Scientist: The target is FeoA from Thermodesulfobacteriota: MIHLNNPQQTIPLSQLAEQHKAIVHACSAGGALKQKLLNMGFIPGAEILMIRNAPLRDPIEIGIQNYFLSLRRSEAEMILVEQL

The starting antibody Fv, numbered sequentially along its heavy (H:) and light (L:) chains, is: VH: EVQLQESGPSLVKPSQTLSLTCSVTGDLIADHAWSWIRKFPGNKLEYMGYIFDEDNPHYHPSLKSRISITRDTSKNQHYLQLSSVTTEDTATYYCANLTLFYWGEGTLVTVSA VL: DIVLTQSPATLSVTPGDSVSLSCRASQSSSKYLHWYQQKSHESPRLLIKYNYKRASGIPSRFSGSGSGTDFTLSINSVETEDFGMYFCQQRNSNSYTFGGGTKLEIK

This is the structural model for those sequences.
Amino acid sequence: MIHLNNPQQTIPLSQLAEQHKAIVHACSAGGALKQKLLNMGFIPGAEILMIRNAPLRDPIEIGIQNYFLSLRRSEAEMILVEQL
Amino acid sequence: EVQLQESGPSLVKPSQTLSLTCSVTGDLIADHAWSWIRKFPGNKLEYMGYIFDEDNPHYHPSLKSRISITRDTSKNQHYLQLSSVTTEDTATYYCANLTLFYWGEGTLVTVSA
Amino acid sequence: DIVLTQSPATLSVTPGDSVSLSCRASQSSSKYLHWYQQKSHESPRLLIKYNYKRASGIPSRFSGSGSGTDFTLSINSVETEDFGMYFCQQRNSNSYTFGGGTKLEIK
Repeated sequence: MIHLNNPQQTIPLSQLAEQHKAIVHACSAGGALKQKLLNMGFIPGAEILMIRNAPLRDPIEIGIQNYFLSLRRSEAEMILVEQL
Repeated sequence: EVQLQESGPSLVKPSQTLSLTCSVTGDLIADHAWSWIRKFPGNKLEYMGYIFDEDNPHYHPSLKSRISITRDTSKNQHYLQLSSVTTEDTATYYCANLTLFYWGEGTLVTVSA
Repeated sequence: DIVLTQSPATLSVTPGDSVSLSCRASQSSSKYLHWYQQKSHESPRLLIKYNYKRASGIPSRFSGSGSGTDFTLSINSVETEDFGMYFCQQRNSNSYTFGGGTKLEIK
């Protein structure tokens, strides 16, 4: 029994398909990188819209809260999301 | 399977500090956000705060002057401290993850002379 | 902060009745509302997440609807195990808010 009443499937943000929305659940980064990601808005429960995610290319583009930003794929790998 | 268990004293005197521990088993706490919620007599639920990073806990503004949430990832535990308690802090306290919807069993803390 | 107002405060029904519980948000800035059931001496049990998605293991008689500021939990054909407290909950930025609850009790 992995989750009490709510099995959740999470994926790294880098795997979220274009035009899909997701909710931030976790962040595996530490130290200054985690602080950077938190300051950019990657906090628990934040909604993300994937704008552009081309395989093998940096950066990815996302919508978060009320703005758009670019993120390195290596950074996005550290953000775990639930696709809606 | 992930399980959350609250522990600590069930009786605390006014003006003292309420201290609770949440022990998490079945997963590691380092990557996730862990929250404290309390339920007052009369069935009102109040979010208190969460910790996602040791340097950046988040606290509800009404509690910000009295609350501390910390964690020890080596013990897979997170902690609540609430200072200067009064009888109005009598409640059942829960630890939880509010994005994965894990809840502990809850522990009743009574603040009484 | 968002205030979540639940109505009615108490709803008395006979098993087999269908009911609707209301949750109204003071602002529409948060998109997603969750519903919990809580029975005496138990932890909250998630029923509905993100307005309408039933949590795993929740019977199909429970459904959620609504958007913006007005949300509804519907229970078709109430069963005896359904009596208890029901809470709605939203996230707003870094904070979380719970409604005041609706007590569903036997008539």

Colleague: All structures and binding effects here are model predictions, so experiments might show something different.

Scientist: What happens with H: histidine 32 to tyrosine, in CDR-H1?

Colleague: The predicted effect is positive. Histidine rests against target Ala26, while tyrosine also reaches His25, so the larger ring probably covers this strand better. H:Asp53 loses contact with target Lys34. This variant becomes the parent sequence.

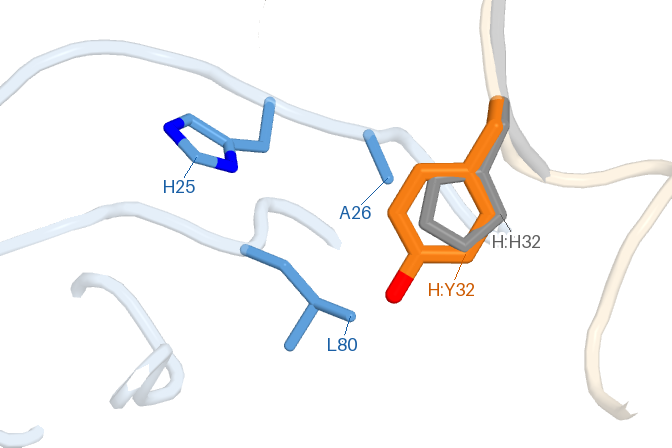
H: histidine 32 to tyrosine near target His25, Ala26 and Leu80, with the old side chain gray, the new orange and the target blue. Only one of the repeated predictions is pictured each time, with dashes for its possible hydrogen bonds; a bond that most other predictions lack is treated as absent in the text.

Scientist: And L: arginine 91 to aspartate, in CDR-L3?

Colleague: That is predicted to be very harmful. Arginine hydrogen-bonds to the backbone of target Pro44 and Gly45, and without it the complex cannot be placed reliably. A short, acidic side chain presumably cannot replace a long hydrogen-bond donor. The parent sequence stays.

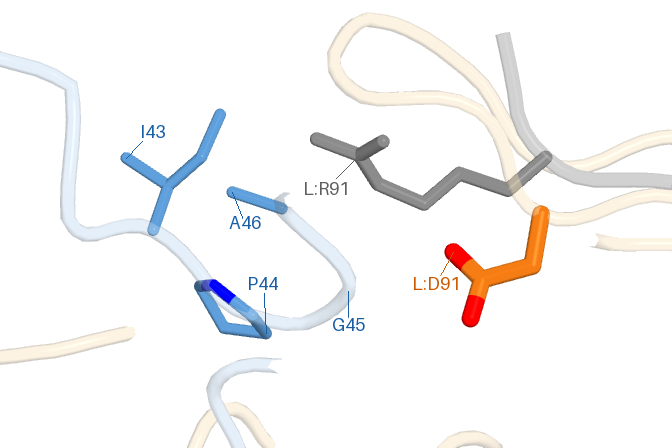
L: arginine 91 to aspartate, overlaid on the parent pose, with target Ile43 to Ala46.

Scientist: Suppose we combine H: tyrosine 50 to lysine, L: tyrosine 50 to phenylalanine and L: tyrosine 96 to aspartate?

Colleague: The predicted effect is strongly negative, with no dependable binding pose. In the parent sequence, H:Tyr50 lies against target Pro44 and L:Tyr96 grazes it. L:Tyr50 covers target Ile23 and Leu84 and hydrogen-bonds to Glu82. Charges near the proline or the missing hydroxyl could be responsible.

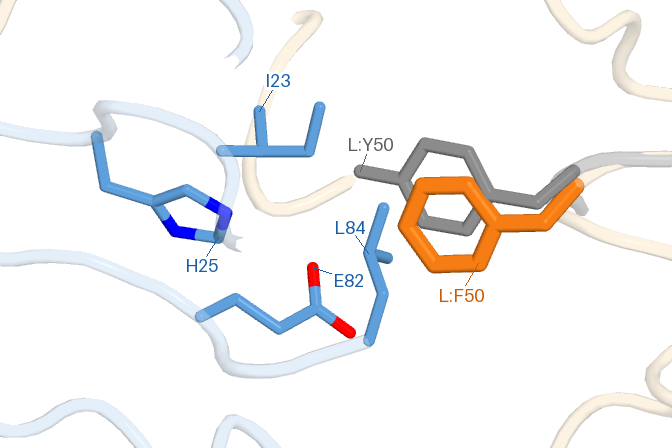
L: tyrosine 50 to phenylalanine, overlaid on the parent pose, with target Ile23, His25, Glu82 and Leu84.

Scientist: What about L: serine 93 to glutamate?

Colleague: It is predicted to be harmless, with no gain either. Both side chains only brush target Ile43, so this CDR-L3 position probably has room for a charge. The edit is not kept.

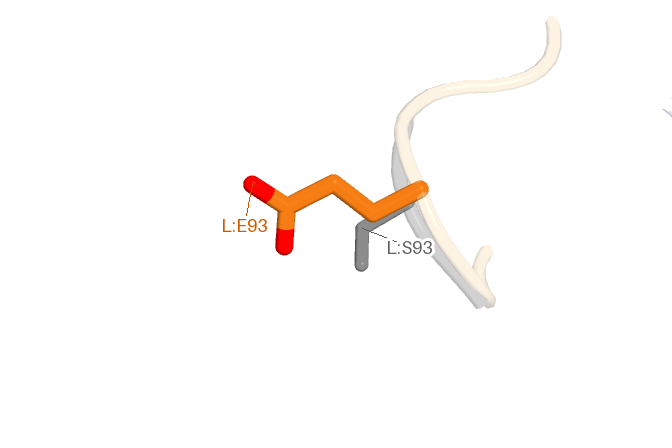
L: serine 93 to glutamate, with no target residue close enough to draw.

Scientist: Next come H: glycine 26 to phenylalanine, H: tyrosine 102 to phenylalanine and L: asparagine 94 to phenylalanine.

Colleague: Their predicted effect is neutral. H:Phe26, like the glycine, finds no lasting partner. H:Phe102 in CDR-H3 gains contact with target Pro7, L:Phe94 settles against target Ile43, which asparagine only skims, and L:Lys31 adds contact with target Glu47. The extra contact brings no clear benefit, so the parent sequence stands.

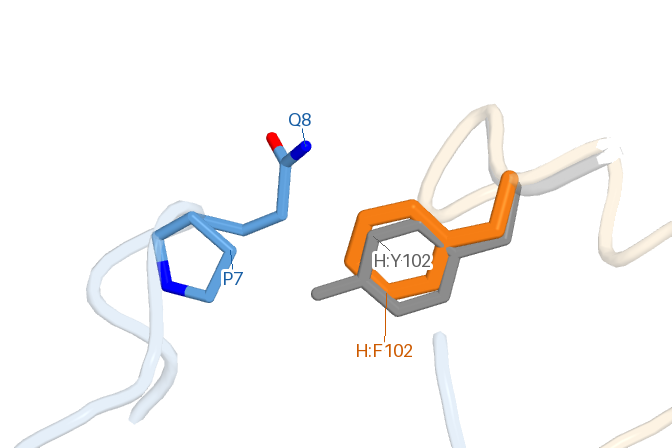
H: tyrosine 102 to phenylalanine beside target Pro7 and Gln8.

Scientist: How do H: aspartate 53 to serine, L: tyrosine 50 to glutamine and L: serine 93 to tyrosine fare?

Colleague: Together they are predicted to be severely harmful, and the binder's placement becomes uncertain. The edits replace the aspartate touching target Leu38, remove the ring over target Ile23 and Leu84, and add bulk near target Ile43. Losing L:Tyr50 is a plausible cause, but it is not isolated.

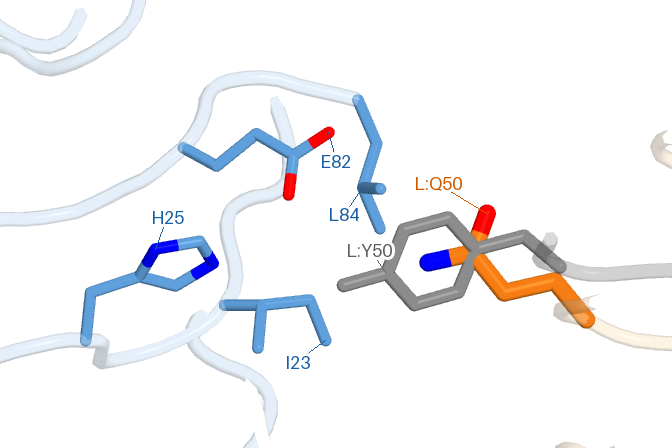
L: tyrosine 50 to glutamine with target Ile23, His25, Glu82 and Leu84.

Scientist: What does L: arginine 91 to lysine do?

Colleague: Its predicted effect is strongly negative. Lysine still touches target Gly45 and hydrogen-bonds to the Pro44 backbone, but the bond to Gly45 goes, and H:Tyr32 loses target His25. Positive charge alone seems insufficient. Arginine's broad guanidinium group may suit this backbone better than a single amine.

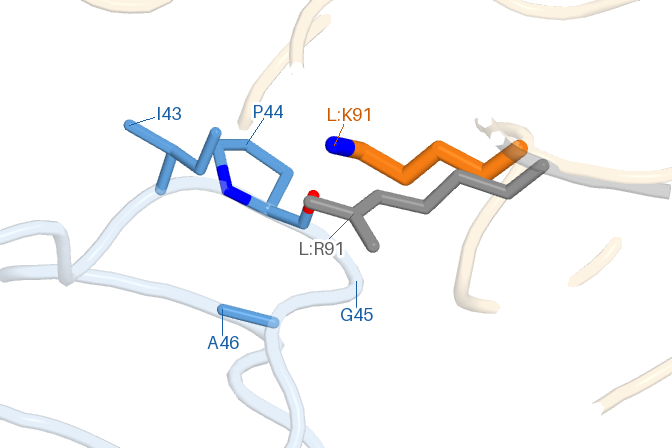
L: arginine 91 to lysine beside target Ile43 to Ala46.

Scientist: Take H: tyrosine 32 to asparagine, H: proline 57 to isoleucine and L: arginine 91 to serine together.

Colleague: They are predicted to be very harmful, leaving no trustworthy pose. H:Pro57 in CDR-H2 has no stable target contact, but the other edits remove the ring on target His25 and Ala26 and the donor to the Pro44 and Gly45 backbone. Either loss could matter.

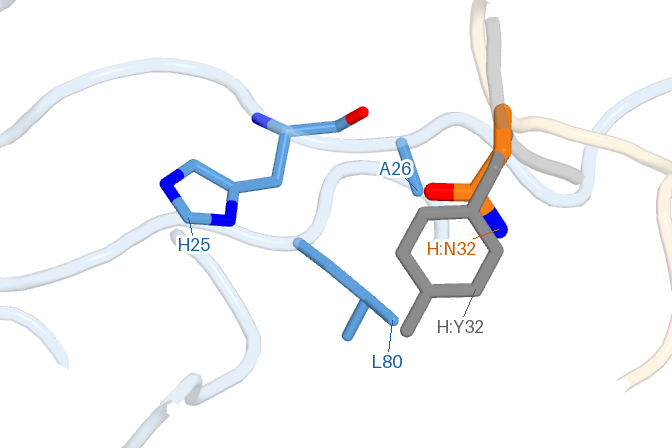
H: tyrosine 32 to asparagine, overlaid on the parent pose, with target His25, Ala26 and Leu80.

Scientist: And H: glycine 26 to phenylalanine, H: tyrosine 50 to leucine and H: tyrosine 102 to phenylalanine?

Colleague: This set is predicted to be harmless, though no better, and is not kept. H:Leu50 gives up tyrosine's contact with target Pro44, H:Phe102 meets target Pro7, and H:Phe26 grazes target Leu4 and Asn5. The ring at H:50, in CDR-H2, appears dispensable in this combination.

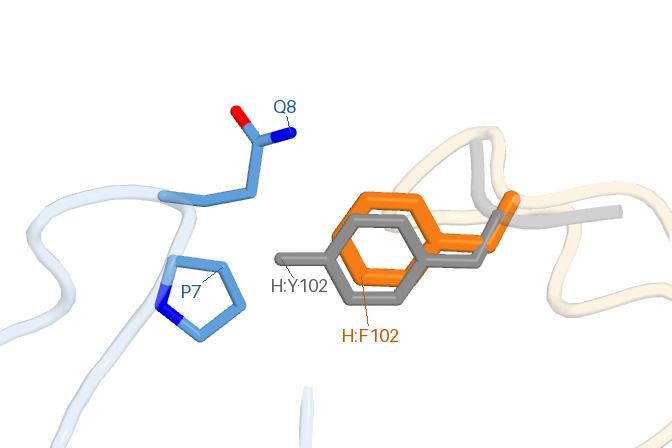
H: tyrosine 102 to phenylalanine with target Pro7 and Gln8.

Scientist: What about H: leucine 100 to serine, in CDR-H3?

Colleague: The predicted effect is neutral. Leucine leans on target Gln8 and His25, whereas serine hydrogen-bonds to His25 and forms a backbone-involving bond with Gln8. H:Tyr32, H:Tyr50 and H:Phe52 each shed some packing, while L:Tyr50 gains some against target Glu82. The polar bonds may offset the losses. The parent sequence keeps leucine.

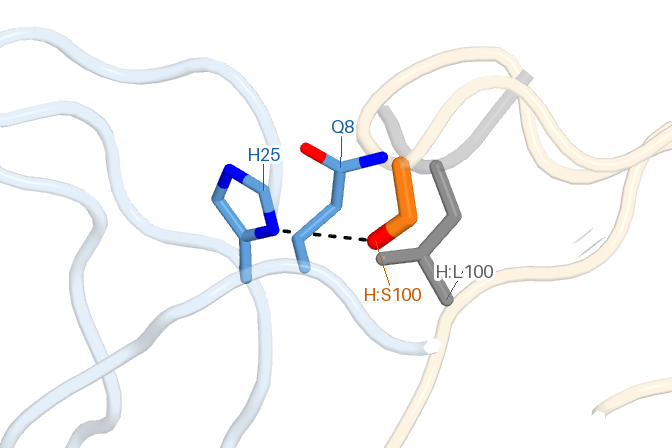
H: leucine 100 to serine beside target Gln8 and His25.

Scientist: What if the only edit is L: arginine 91 to serine?

Colleague: It is predicted to be harmful. Serine loses hold of target Pro44 and Gly45, and L:Tyr50 loses its hydrogen bond to target Glu82, though L:Lys53 gains a salt bridge there. Again arginine seems hard to replace. The contacts do not clearly explain why serine costs less than lysine.

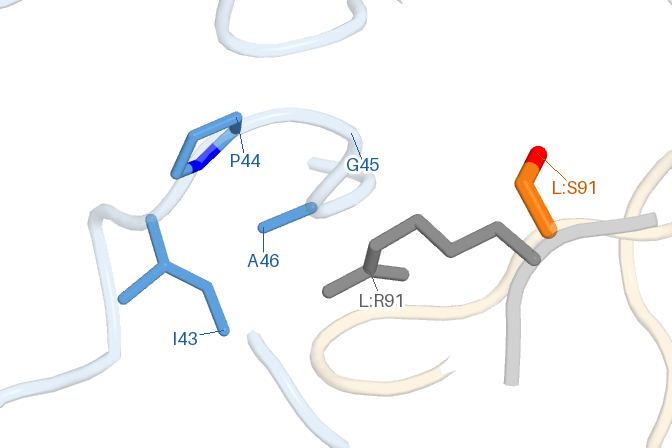
L: arginine 91 to serine with target Ile43 to Ala46.

Scientist: And H: tyrosine 32 to asparagine alone?

Colleague: Here the predicted effect is strongly negative. Asparagine only skims target His25 and leaves Ala26. Elsewhere, H:Tyr50 loses target Pro44 and the salt bridge from L:Lys31 to target Glu47 disappears, while H:Tyr102 picks up target Asn5. The large ring may help seat both chains.

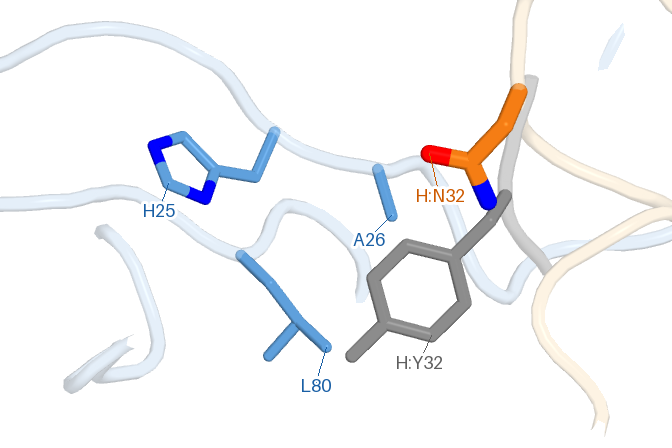
H: tyrosine 32 to asparagine near target His25, Ala26 and Leu80.

Scientist: Consider H: tyrosine 32 to phenylalanine, H: leucine 100 to tyrosine and L: tyrosine 96 to tryptophan.

Colleague: That combination is predicted to be highly harmful, with no reliable arrangement of the complex. H:Tyr32 and H:Leu100 both touch target His25 in the parent sequence, and L:Tyr96 sits near target Pro44. Larger rings might crowd these spots, or the hydroxyl of H:Tyr32 might matter. The trial cannot distinguish these.

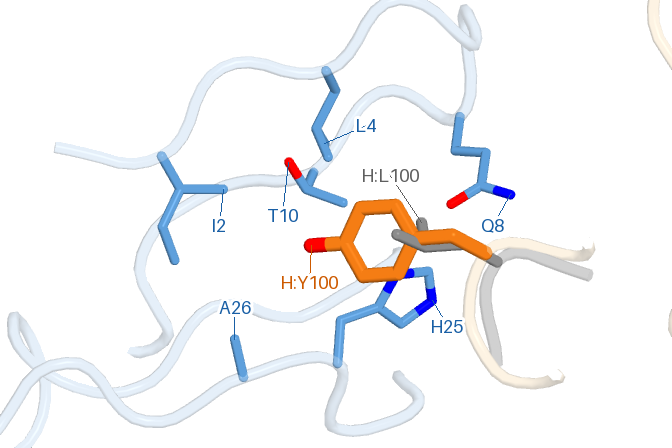
H: leucine 100 to tyrosine among target Ile2, Leu4, Gln8, Thr10, His25 and Ala26.

Scientist: How about H: alanine 30 to leucine, H: tyrosine 102 to proline and L: tyrosine 50 to arginine?

Colleague: The predicted effect is heavily negative, and the pose is again unresolved. H:Ala30 only grazes target Lys34, and H:Tyr102 has no persistent partner, though proline could distort its loop. Arginine might pair with target Glu82, but it takes the ring away from Ile23 and Leu84. No single edit can be blamed.

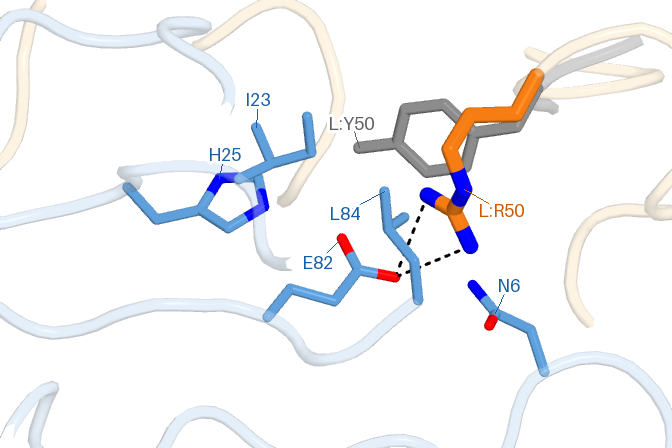
L: tyrosine 50 to arginine with target Asn6, Ile23, His25, Glu82 and Leu84.

Scientist: What happens with H: phenylalanine 52 to arginine, in CDR-H2?

Colleague: It is predicted to be very harmful. Phenylalanine nestles among target Ala26, Cys27, Leu38 and Pro44, with a backbone hydrogen bond involving Lys34. Arginine touches target Ile43 instead, and the binder shifts. H:Asp31 trades its backbone pairing with target Cys27 for a salt bridge to Lys34. This largely nonpolar patch probably disfavors a charged side chain.

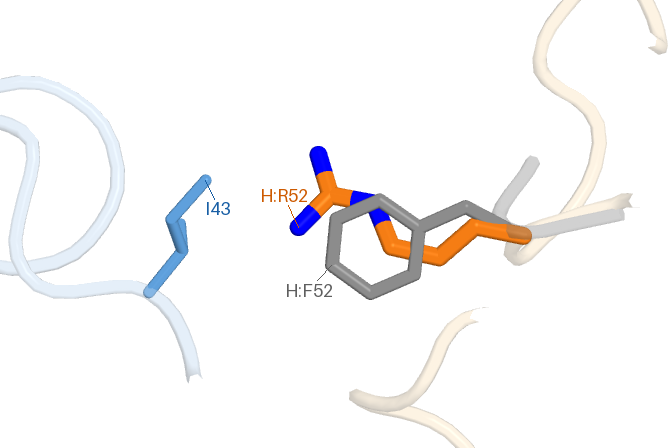
H: phenylalanine 52 to arginine near target Ile43, with the old binder overlaid on the new pose.

Scientist: And H: tyrosine 32 to histidine, H: aspartate 53 to valine and L: lysine 53 to glutamine?

Colleague: Their predicted effect is strongly negative. H:Val53 adds target Lys34 to its Leu38 contact, but H:His32 loses target His25, and L:Gln53 lacks lysine's faint contact with target Gln83 and Leu84. H:Tyr50 and H:Phe52 also lose some packing. Undoing the earlier tyrosine edit probably contributes, though the others may too.

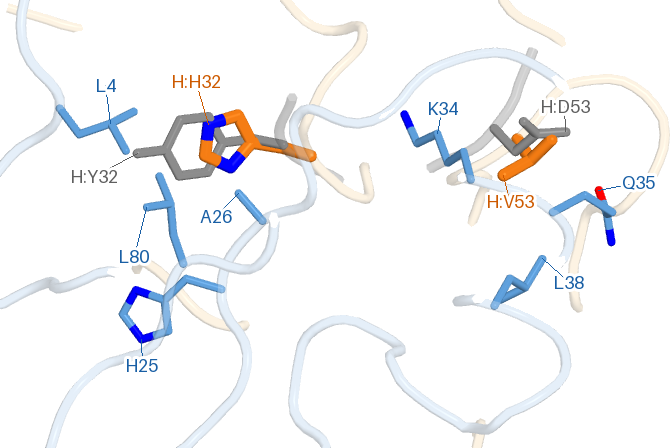
H: tyrosine 32 to histidine and H: aspartate 53 to valine, with target residues including His25, Ala26, Lys34 and Leu38.

Scientist: What about H: aspartate 53 to methionine?

Colleague: That is predicted to be harmless, without improving on the parent sequence, and is not kept. Aspartate touches target Leu38, while the longer methionine also reaches Gly31, Lys34 and Gln35. This CDR-H2 position apparently needs no negative charge, but wider contact earns nothing.

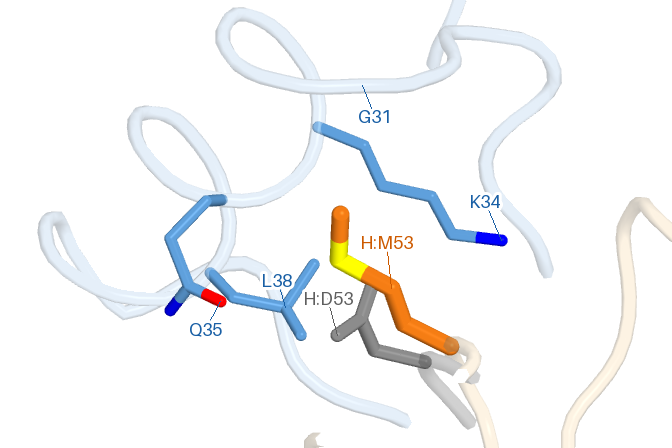
H: aspartate 53 to methionine beside target Gly31, Lys34, Gln35 and Leu38.

Scientist: And H: glycine 26 to phenylalanine, H: tyrosine 50 to leucine and L: asparagine 94 to phenylalanine?

Colleague: This combination is predicted to be helpful and is carried forward. L:Phe94 lies against target Ile43, a good nonpolar match, while H:Phe26 and H:Leu50 make no lasting target contact. H:Leu50 and H:Thr99 let go of target Pro44, and L:Arg91 keeps its hydrogen bond to Gly45 but not Pro44. Each edit has appeared in a neutral combination, so none earns sole credit, and the contacts do not fully explain the gain.

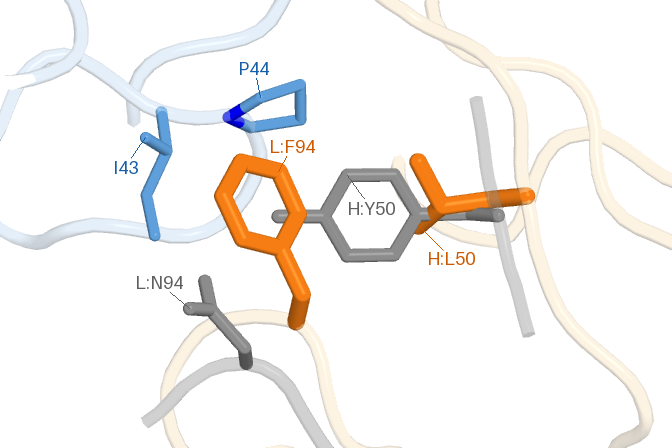
L: asparagine 94 to phenylalanine and H: tyrosine 50 to leucine, with target Ile43 and Pro44.

Scientist: Which design is best overall?

Colleague: This one, carrying H:Phe26, H:Tyr32, H:Leu50 and L:Phe94. Its modelled interface is confident, and its predicted binding is far better than the starting design's: VH: EVQLQESGPSLVKPSQTLSLTCSVTFDLIADYAWSWIRKFPGNKLEYMGLIFDEDNPHYHPSLKSRISITRDTSKNQHYLQLSSVTTEDTATYYCANLTLFYWGEGTLVTVSA VL: DIVLTQSPATLSVTPGDSVSLSCRASQSSSKYLHWYQQKSHESPRLLIKYNYKRASGIPSRFSGSGSGTDFTLSINSVETEDFGMYFCQQRNSFSYTFGGGTKLEIK

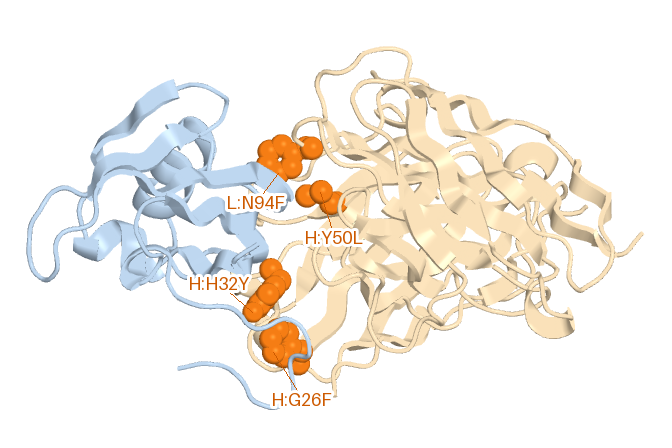
The final complex, target pale blue and binder pale orange, with side chains that differ from the start as orange spheres.

Scientist: So what does this target want from a binder?

Colleague: The predictions favor tyrosine at H:32 over target His25 and Ala26, phenylalanine at H:52 between target Cys27, Leu38 and Pro44, and arginine at L:91 bonding to the target's Gly45 backbone. L:Tyr50, on target Ile23, Leu84 and Glu82, looks worth keeping, though it is only ever changed alongside other residues. The best model also retains H:Asp31's backbone pairing with target Cys27 and salt bridges from L:Lys31 and L:Lys49 to target Glu47 and Glu82, none tested directly.

Phenylalanine at L:94 is favored in combination with H:Phe26 and H:Leu50, while H:53, H:100 and L:93 each tolerate a quite different side chain. The predictions argue against shrinking H:32, putting arginine at H:52, or replacing L:Arg91, even with lysine.